Redesigning a nanobody against hydroxyisourate hydrolase

The target is hydroxyisourate hydrolase from Micromonospora, possibly a single domain of it: MSVSVRVIDGIYGRPAAGLTVTLSREFDGEFVRRWTGRADENGQVLSLRELSLPHGPYRLEFDLAEYFSTLGYAPQNSAIGVCFTANRGHVYRITLLVSPANCIIFSEAGQ

The starting nanobody, numbered sequentially rather than by an antibody scheme: QVQLQESGGGLVQAGGSLRLSCAASGNISSINAMGWYRQAPGKEREFVAAISRKGRPEYADSVKGRFTISRDNAKNTVYLQMNSLKPEDTAVYYCASTTPEYWGQGTQVTVSS

Predicted complex (target, then binder):
């Protein structure tokens, strides 16, 4: 499975460049970090999209507090976590529109 | 808090072996799964191996069959046995926990051809 992420800054209507995204895999009842990186100038995490994920349970985490603190805001949600199951041959797409007071998550799995 | 200290890095010829150690100290009762990560110059830090508190290992495809992770809970130490080393394995190796998140300072591994 591959994962596509886009993060949009709802204050300025622009990509949330520099926002930290972390992918962890659950195994044996515990989460282990598999990848971490930052959204690029388009709000995407292209190196995450290049990963081929084994089947099983995963978690994406988005660090809103770090991102918004650099802009002088304290967000209502310090972080957002999205749990999903990786399935062979599928693509998982997640778009976040975030502001200090609001978060909208749109996700879809295909193929 | 918890402190992680890596040791065992160094220079080795291709095809050789090294054993890395990661000793944990401090409030270690809070530590669960442990892992090894590596970073070559100009590249992103990548996952190498992890071991659960119960001792179940997991490996990146690039190291399967060559590396073995183990832990000694009595010594609060995690080991990475690296066999059949290749120049591509050259990196700074970091020991880490995920929940809670702690990182060691890293130990250099250099594999010469």
């Amino acid at each position: 499975m591959s994962v596509s992420v886009r993060v949009i800054d709802g204050i300025y209507g622009r990509p949330a460049a520099g926002l930290t995204v972390t992918l962890s895999r659950e195994f044996d009842g515990e989460f282990v970090r598999r990848w971490t990186g930052r959204a690029d100038e388009n709000g995407q995490v292209l190196s995450l999209r290049e990963l081929s994920l084994p089947h099983g349970p995963y978690r994406l985490e988005f660090d809103l507090a770090e991102y918004f603190s650099t802009l002088g805001y304290a967000p209502q949600n310090s972080a957002i976590g999205v749990c999903f199951t990786a399935n062979r041959g599928h693509v998982y797409r997640i778009t976040l529109l975030v502001s200090p007071a609001n978060c909208i998550i749109f996700s879809e799995a295909g193929q | 808090q918890v402190q992680l200290q890596e040791s065992g890095g160094g220079l080795v010829q291709a095809g050789g072996s090294l054993r890395l150690s990661c000793a944990a100290s401090g409030n270690i009762s809070s530590i669960n799964a442990m892992g090894w990560y590596r970073q070559a110059p100009g590249k992103e830090r990548e996952f190498v191996a992890a071991i659960s508190r119960k001792g179940r290992p997991e490996y990146a495809d690039s190291v399967k069959g060559r590396f073995t992770i183990s832990r000694d809970n009595a010594k609060n130490t995690v080991y990475l046995q690296m066999n059949s080393l290749k120049p591509e394995d050259t990196a700074v190796y970091y020991c880490a926990s995920t929940t809670p998140e702690y990182w060691g300072q890293g130990t250099q591994v250099t594999v010469s051809s």

All structures and binding effects here are computed, not measured, and may be mistaken.

1. The first step makes two replacements in the binder's CDR2, Arg53→Phe and Arg56→His. The backbone of Arg53 hydrogen-bonds to target Glu30, while Arg56 rests against target Phe27 and Asp28. The pair is predicted to be harmless, with no real gain, so the starting design remains the parent sequence. Phe53 keeps the backbone bond, which needs no particular side chain, and His56 gives up Phe27 but hydrogen-bonds to Asp28.

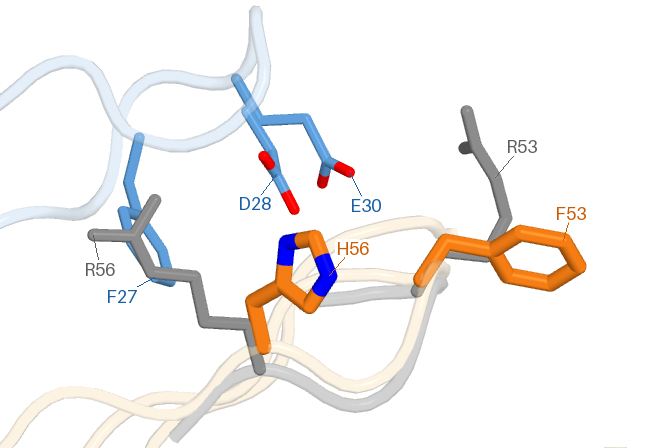
Arg53→Phe and Arg56→His near target Phe27, Asp28 and Glu30, with old side chains in gray, new ones in orange and target residues in blue. Each close-up shows one of several predicted models, with close polar atoms joined by dashes; the text follows the consensus of the predictions, so the two can differ.

2. Pro57→Gly replaces a CDR2 residue that has no lasting contact with the target. The prediction is helpful, and Gly57 joins the parent sequence. It only grazes target Phe27, so contacts explain little. Removing proline's rigid ring may let the neighboring binder residues settle more comfortably.

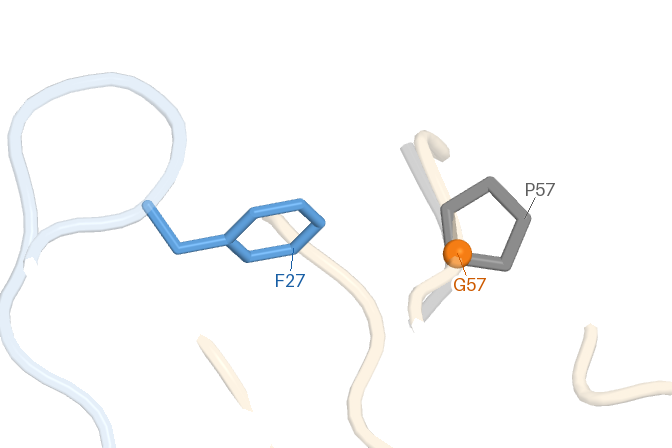
Pro57→Gly beside target Phe27.

3. Next come Asn32→Gly in CDR1 and Glu58→Leu in CDR2. Asn32 brushes target Glu30, and Glu58 lies against target Arg25 and Phe27 while forming salt bridges with Arg25 and Arg34. Predicted binding hardly moves, making this harmless, and the parent sequence stays. Leu58 loses the salt bridges but meets target Phe27 and Val32. The binder's Phe47 also reaches Val32, though its Ser52 slips off Phe27. Hydrophobic packing may roughly repay the lost charge pairing.

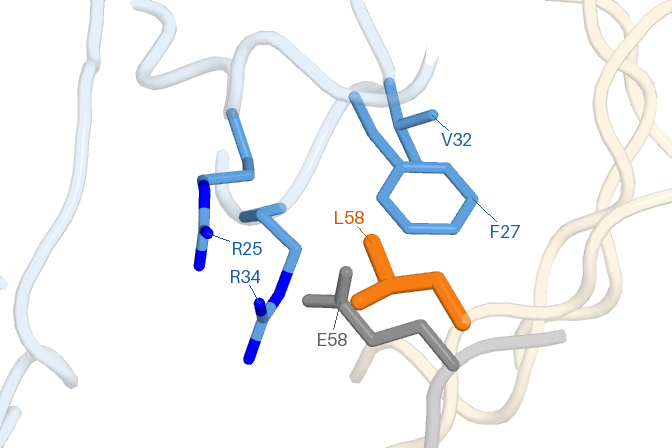
Glu58→Leu among target Arg25, Phe27, Val32 and Arg34.

4. This step combines Ile51→His and Arg53→Lys in CDR2 with Thr98→Val and Thr99→Tyr in CDR3. Ile51, Arg53 and Thr99 lightly touch target Phe27, Glu30 and Arg59, respectively. Thr98 sits against target Phe31, Val32 and Arg33 and hydrogen-bonds to the Arg33 backbone. The set is predicted to be very harmful and is dropped. His51 and Tyr99 find no steady partner, and Lys53 bonds to Glu30 through its backbone. Val98 keeps a backbone bond to Arg33 but packs only against Val32. That thinner packing may matter, although no single replacement can be blamed.

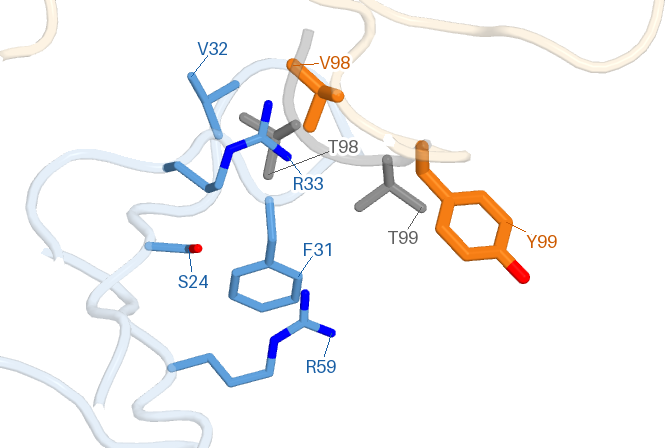
Thr98→Val and Thr99→Tyr with target Ser24, Phe31, Val32, Arg33 and Arg59.

5. Glu58→Val is paired with Thr99→Val, removing the acid that bridges target Arg25 and Arg34 and the threonine that skims target Arg59. The model finds this harmful, and neither is kept. Val58 touches only Phe27, and Val99 has no stable contact. Valine may be too short to make up for the salt bridges as leucine seemed to, but position 99 could share the cost.

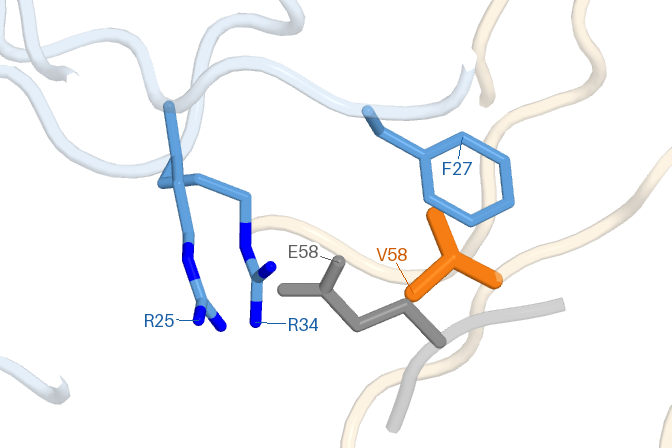
Glu58→Val with target Arg25, Phe27 and Arg34.

6. Asn32→Gly now appears alone, at the CDR1 position that brushes target Glu30. It is predicted to be harmless, and the parent sequence is unchanged. Glycine makes the same faint contact, suggesting that the asparagine side chain adds little.

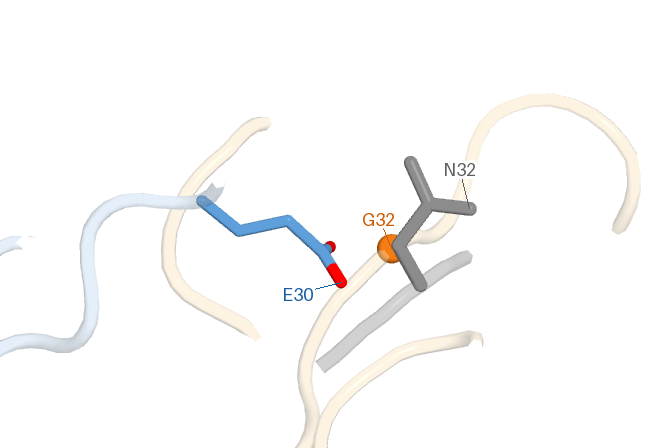
Asn32→Gly near target Glu30.

7. Ser52→Arg changes a CDR2 residue that nestles against target Phe27 and Asp28 and hydrogen-bonds to Asp28. The predicted effect is severely harmful, so serine stays. The variant cannot be placed on the target with confidence. Arginine might seem a natural partner for an aspartate, but this spot probably lacks room for it.

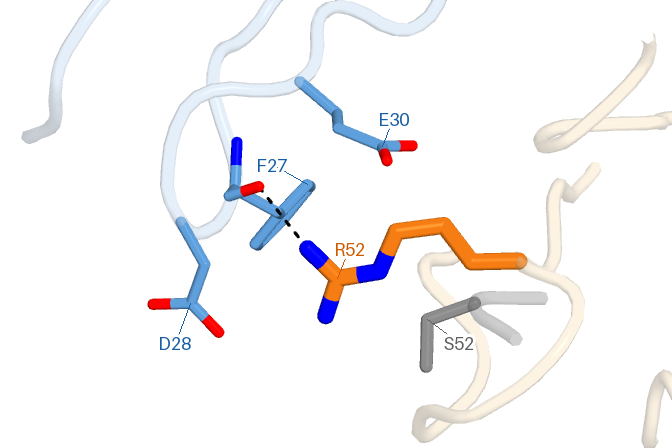
Ser52→Arg with target Phe27, Asp28 and Glu30.

8. Ser52→Gln comes with Thr98→Asp. The serine bonds to target Asp28, and the threonine lies along target Phe31 to Arg33. Together the replacements are predicted to be very harmful and are discarded. Again no reliable binding arrangement emerges. Glutamine could crowd position 52, or aspartate could put a charge against nonpolar Val32, and this step cannot separate the two.

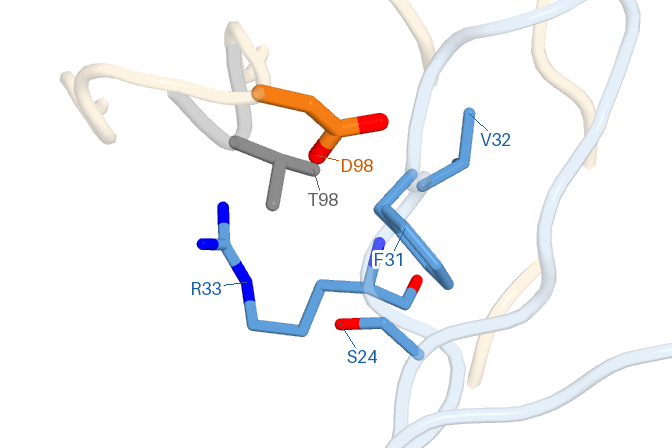
Thr98→Asp, with the variant laid onto the parent's pose, near target Ser24, Phe31, Val32 and Arg33.

9. At the base of CDR3, Ala96→Trp replaces a residue that only just reaches target Arg33. This is strongly harmful in the prediction, and alanine is retained. With no trustworthy pose to inspect, the likely explanation is that the large ring disrupts the loop or the interface. A faint contact need not mean spare room.

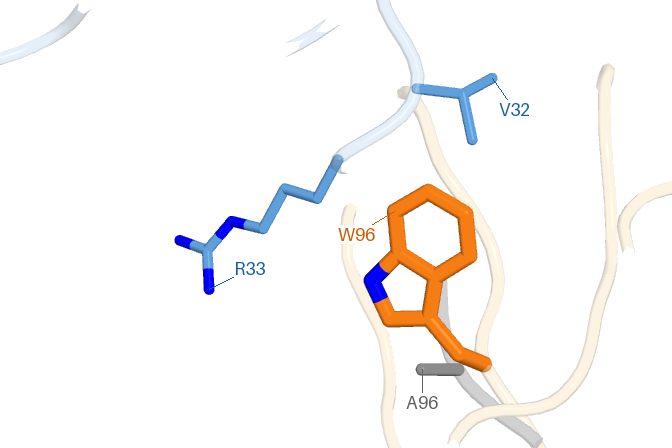
Ala96→Trp near target Val32 and Arg33.

10. Glu101→Leu alters a CDR3 residue that leans on target Arg33 and forms a salt bridge with it. The replacement is predicted to be very harmful and is left behind. Leucine still touches Arg33 but cannot pair with its charge, and the binder's Thr98 shifts its hydrogen bond from the backbone of Arg33 to that of Phe31. In this version of the loop, the glutamate appears to help hold CDR3 in position.

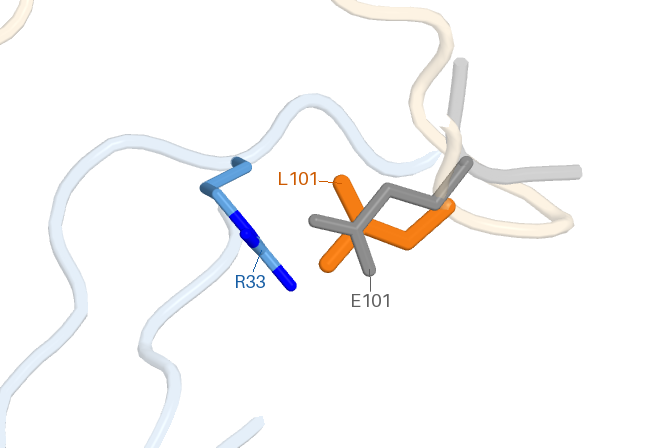
Glu101→Leu beside target Arg33.

11. Arg56→Lys and Glu58→Asp both preserve charge. Arg56 lies against target Phe27 and Asp28, and Glu58 pairs with target Arg25 and Arg34. The combination is predicted to be helpful, and both enter the parent sequence. Lys56 keeps the same partners, while Asp58 keeps the salt bridges and the Phe27 contact. Smaller side chains may fit more neatly, but such similar contacts do not reveal the source of the gain.

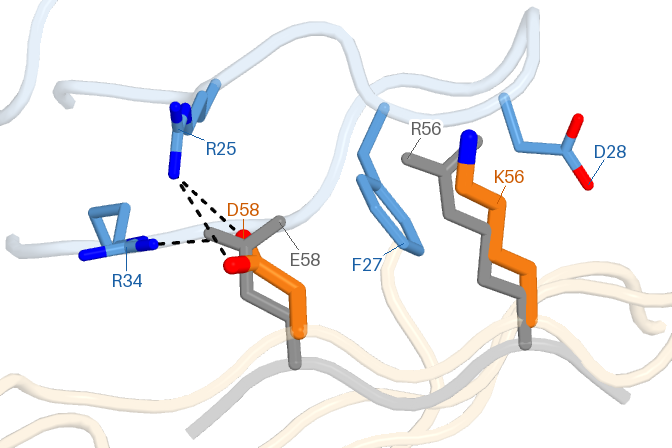
Arg56→Lys and Glu58→Asp with target Arg25, Phe27, Asp28 and Arg34.

12. Ser52→Ile returns to the serine that touches target Phe27 and bonds to Asp28. The modelled effect is harmful, and serine remains. Isoleucine packs against Phe27 and Glu30 but has no hydroxyl for Asp28. The binder's Ala33, Glu44 and Lys56 also lose contacts with target Glu30, Trp35 and Asp28, respectively. Every larger residue tried at 52 has fared worse, which points to a need for something small and polar.

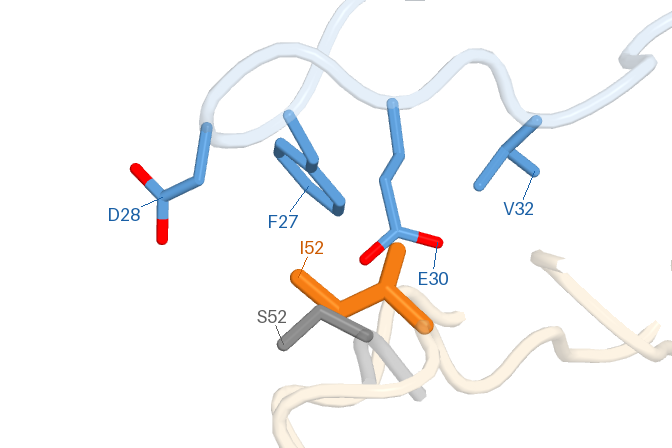
Ser52→Ile among target Phe27, Asp28, Glu30 and Val32.

13. Ser97→Glu puts an acid in CDR3 where serine skims target Arg33. It is predicted to be harmful and is not adopted. Glu97 makes no steady contact, and neighboring Thr98 loses its packing and hydrogen bond with Arg33. The longer side chain seems to disturb the loop without reaching the positive charge.

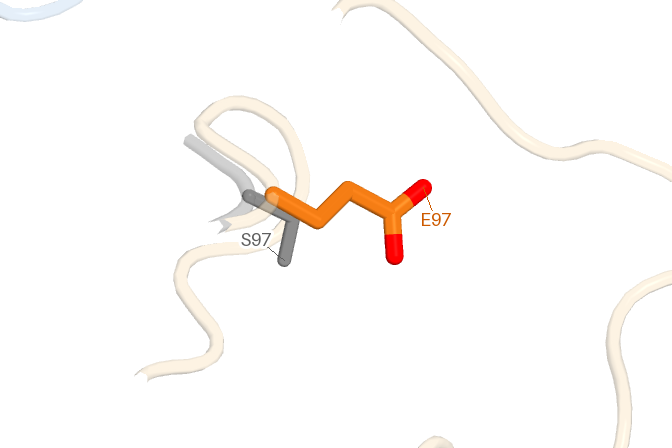
Ser97→Glu, with no target residue close enough to be drawn.

14. Arg53→Lys and Lys54→Asp change adjacent CDR2 residues. Arg53 bonds through its backbone to target Glu30, and Lys54 lightly touches target Asp28. The prediction comes out harmful, so the parent sequence stands. Asp54 sits close to Asp28, like charge against like, and Lys53 loses steady contact. The binder's Lys56 also leaves Asp28, and its Thr98 loses the bond to Arg33. Repulsion is a plausible cause, though it is not tested alone.

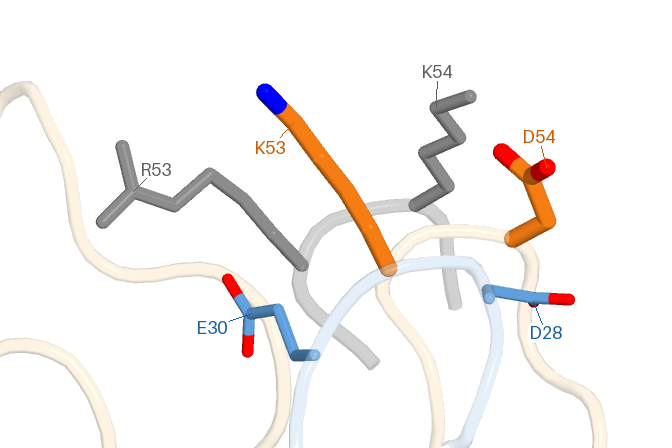
Arg53→Lys and Lys54→Asp near target Asp28 and Glu30.

15. This step joins Ser29→Phe and Met34→Ile in CDR1 with Thr98→Gly and Pro100→Gly in CDR3. Only Thr98 has steady target contacts, lying against Val32 and Arg33 and bonding to the Arg33 backbone. The set is predicted to be helpful, and all four replacements are carried forward. Gly98 forms a backbone-to-backbone hydrogen bond with Arg33, Gly100 grazes that residue, and Phe29 and Ile34 stay out of contact. A more flexible CDR3 may lie better along the target strand, though the credit cannot be assigned. The binder's Glu101 loses its salt bridge to Arg33, so the importance suggested by step 10 seems to depend on the surrounding loop.

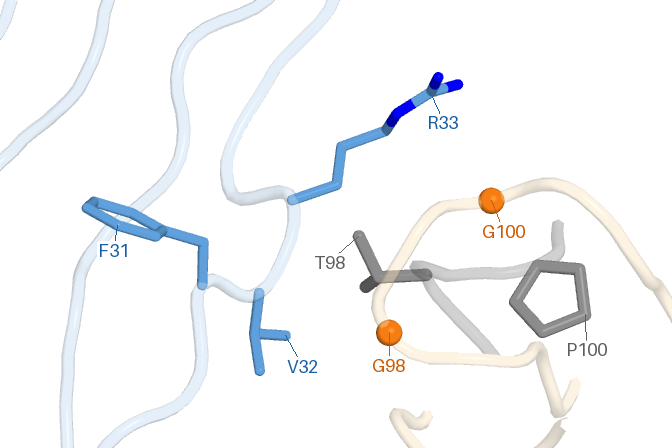
Thr98→Gly and Pro100→Gly along target Phe31, Val32 and Arg33.

16. Lys54→Arg accompanies Asp58→Glu. Lys54 now rests on target Asp28, while Asp58 bridges target Arg25 and Arg34. The pair proves harmful in the model and is set aside. Arg54 gains a salt bridge to Asp28 and a hydrogen bond to its backbone, but Glu58 loses Arg25 while keeping Arg34 and Phe27. The new grip on Asp28 may come at the expense of the fit nearby.

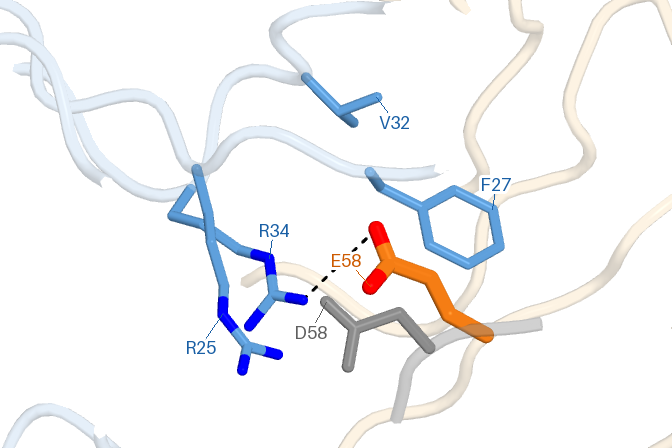
Asp58→Glu with target Arg25, Phe27, Val32 and Arg34.

17. Asp58→Glu is now combined with Asn32→Gly, changing the partner of target Arg25 and Arg34 and the residue that brushes target Glu30. The result is predicted to be harmless, and the parent sequence is kept. Glu58 holds the salt bridges this time, and the binder's Ala33 regains packing against Glu30. Either acid therefore seems workable at 58, hinting that Arg54 contributed to the loss in step 16.

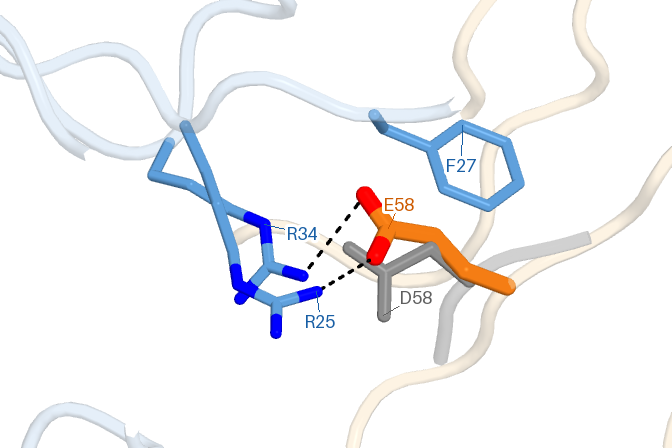
Asp58→Glu with target Arg25, Phe27 and Arg34.

18. Ile51→Trp and Asp58→Val replace a CDR2 residue with no steady target contact and the acid that pairs with target Arg25 and Arg34. The predicted outcome is very harmful, and both are rejected. No dependable pose is found. Valine cannot form the salt bridges, and tryptophan may distort CDR2, so either could be responsible.

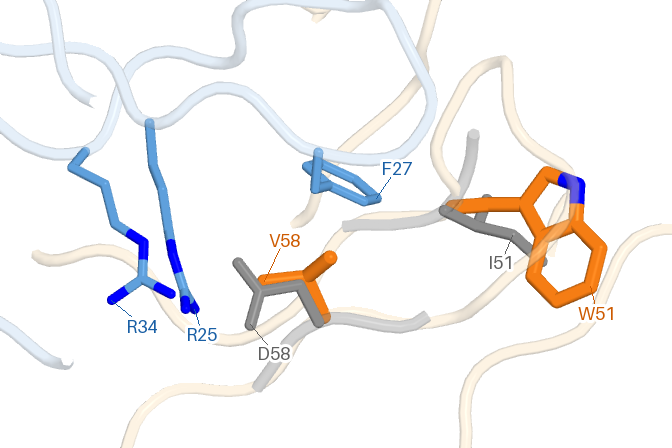
Ile51→Trp and Asp58→Val, with the variant laid onto the parent's pose, near target Arg25, Phe27 and Arg34.

19. Gly98→Arg adds a long side chain where the binder's backbone bonds to that of target Arg33. It is predicted to be harmful, so glycine stays. Arg98 preserves the bond and adds packing against target Val32, so the contacts do not explain the loss. Reduced flexibility or a positive charge near Arg33 may be the cost.

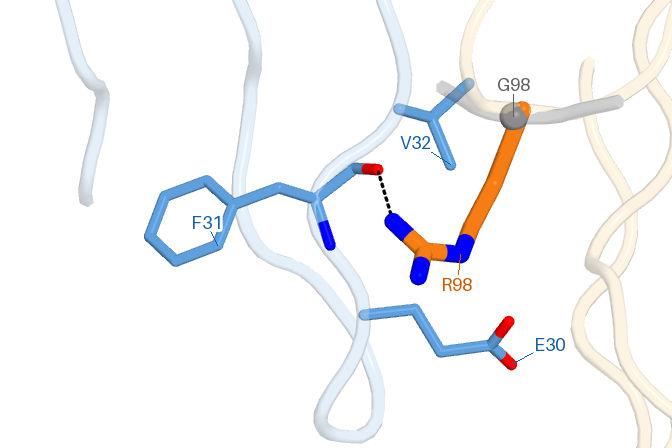
Gly98→Arg near target Glu30, Phe31 and Val32.

The best design is the one from step 15, carrying Ser29→Phe, Met34→Ile, Arg56→Lys, Pro57→Gly, Glu58→Asp, Thr98→Gly and Pro100→Gly. It is predicted to bind far better than the start, with moderate confidence in the modelled interface.

Its sequence is: QVQLQESGGGLVQAGGSLRLSCAASGNIFSINAIGWYRQAPGKEREFVAAISRKGKGDYADSVKGRFTISRDNAKNTVYLQMNSLKPEDTAVYYCASGTGEYWGQGTQVTVSS

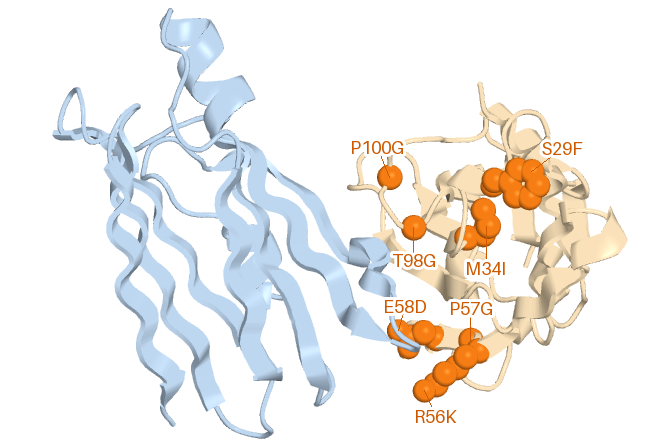
The final complex, with the target in pale blue, the binder in pale orange and side chains that differ from the start as orange spheres.

The predictions favor a binder that follows the target from Arg25 to Arg34. In CDR2, they favor small, polar Ser52 against target Phe27 and Asp28, lysines at 54 and 56 beside Asp28, and glycine at 57. Position 58 suits an acid that pairs with target Arg25 and Arg34, although leucine appears tolerable. The backbones of binder residues 33 and 53 hold target Glu30, while the binder's Tyr37, Phe47 and Ala50 meet target Arg33, Arg34 and Val32, respectively. In CDR3, the favored design has glycines at 98 and 100, with the backbones of 98 and 99 bonding to target Arg33.

The same predictions argue against bulk at binder positions 52 and 96, glutamate at 97, arginine at 98, and removing Glu101's charge from the original CDR3. Evidence from combined replacements also cautions against large rings at 51, an acid at 54 and valine at 58.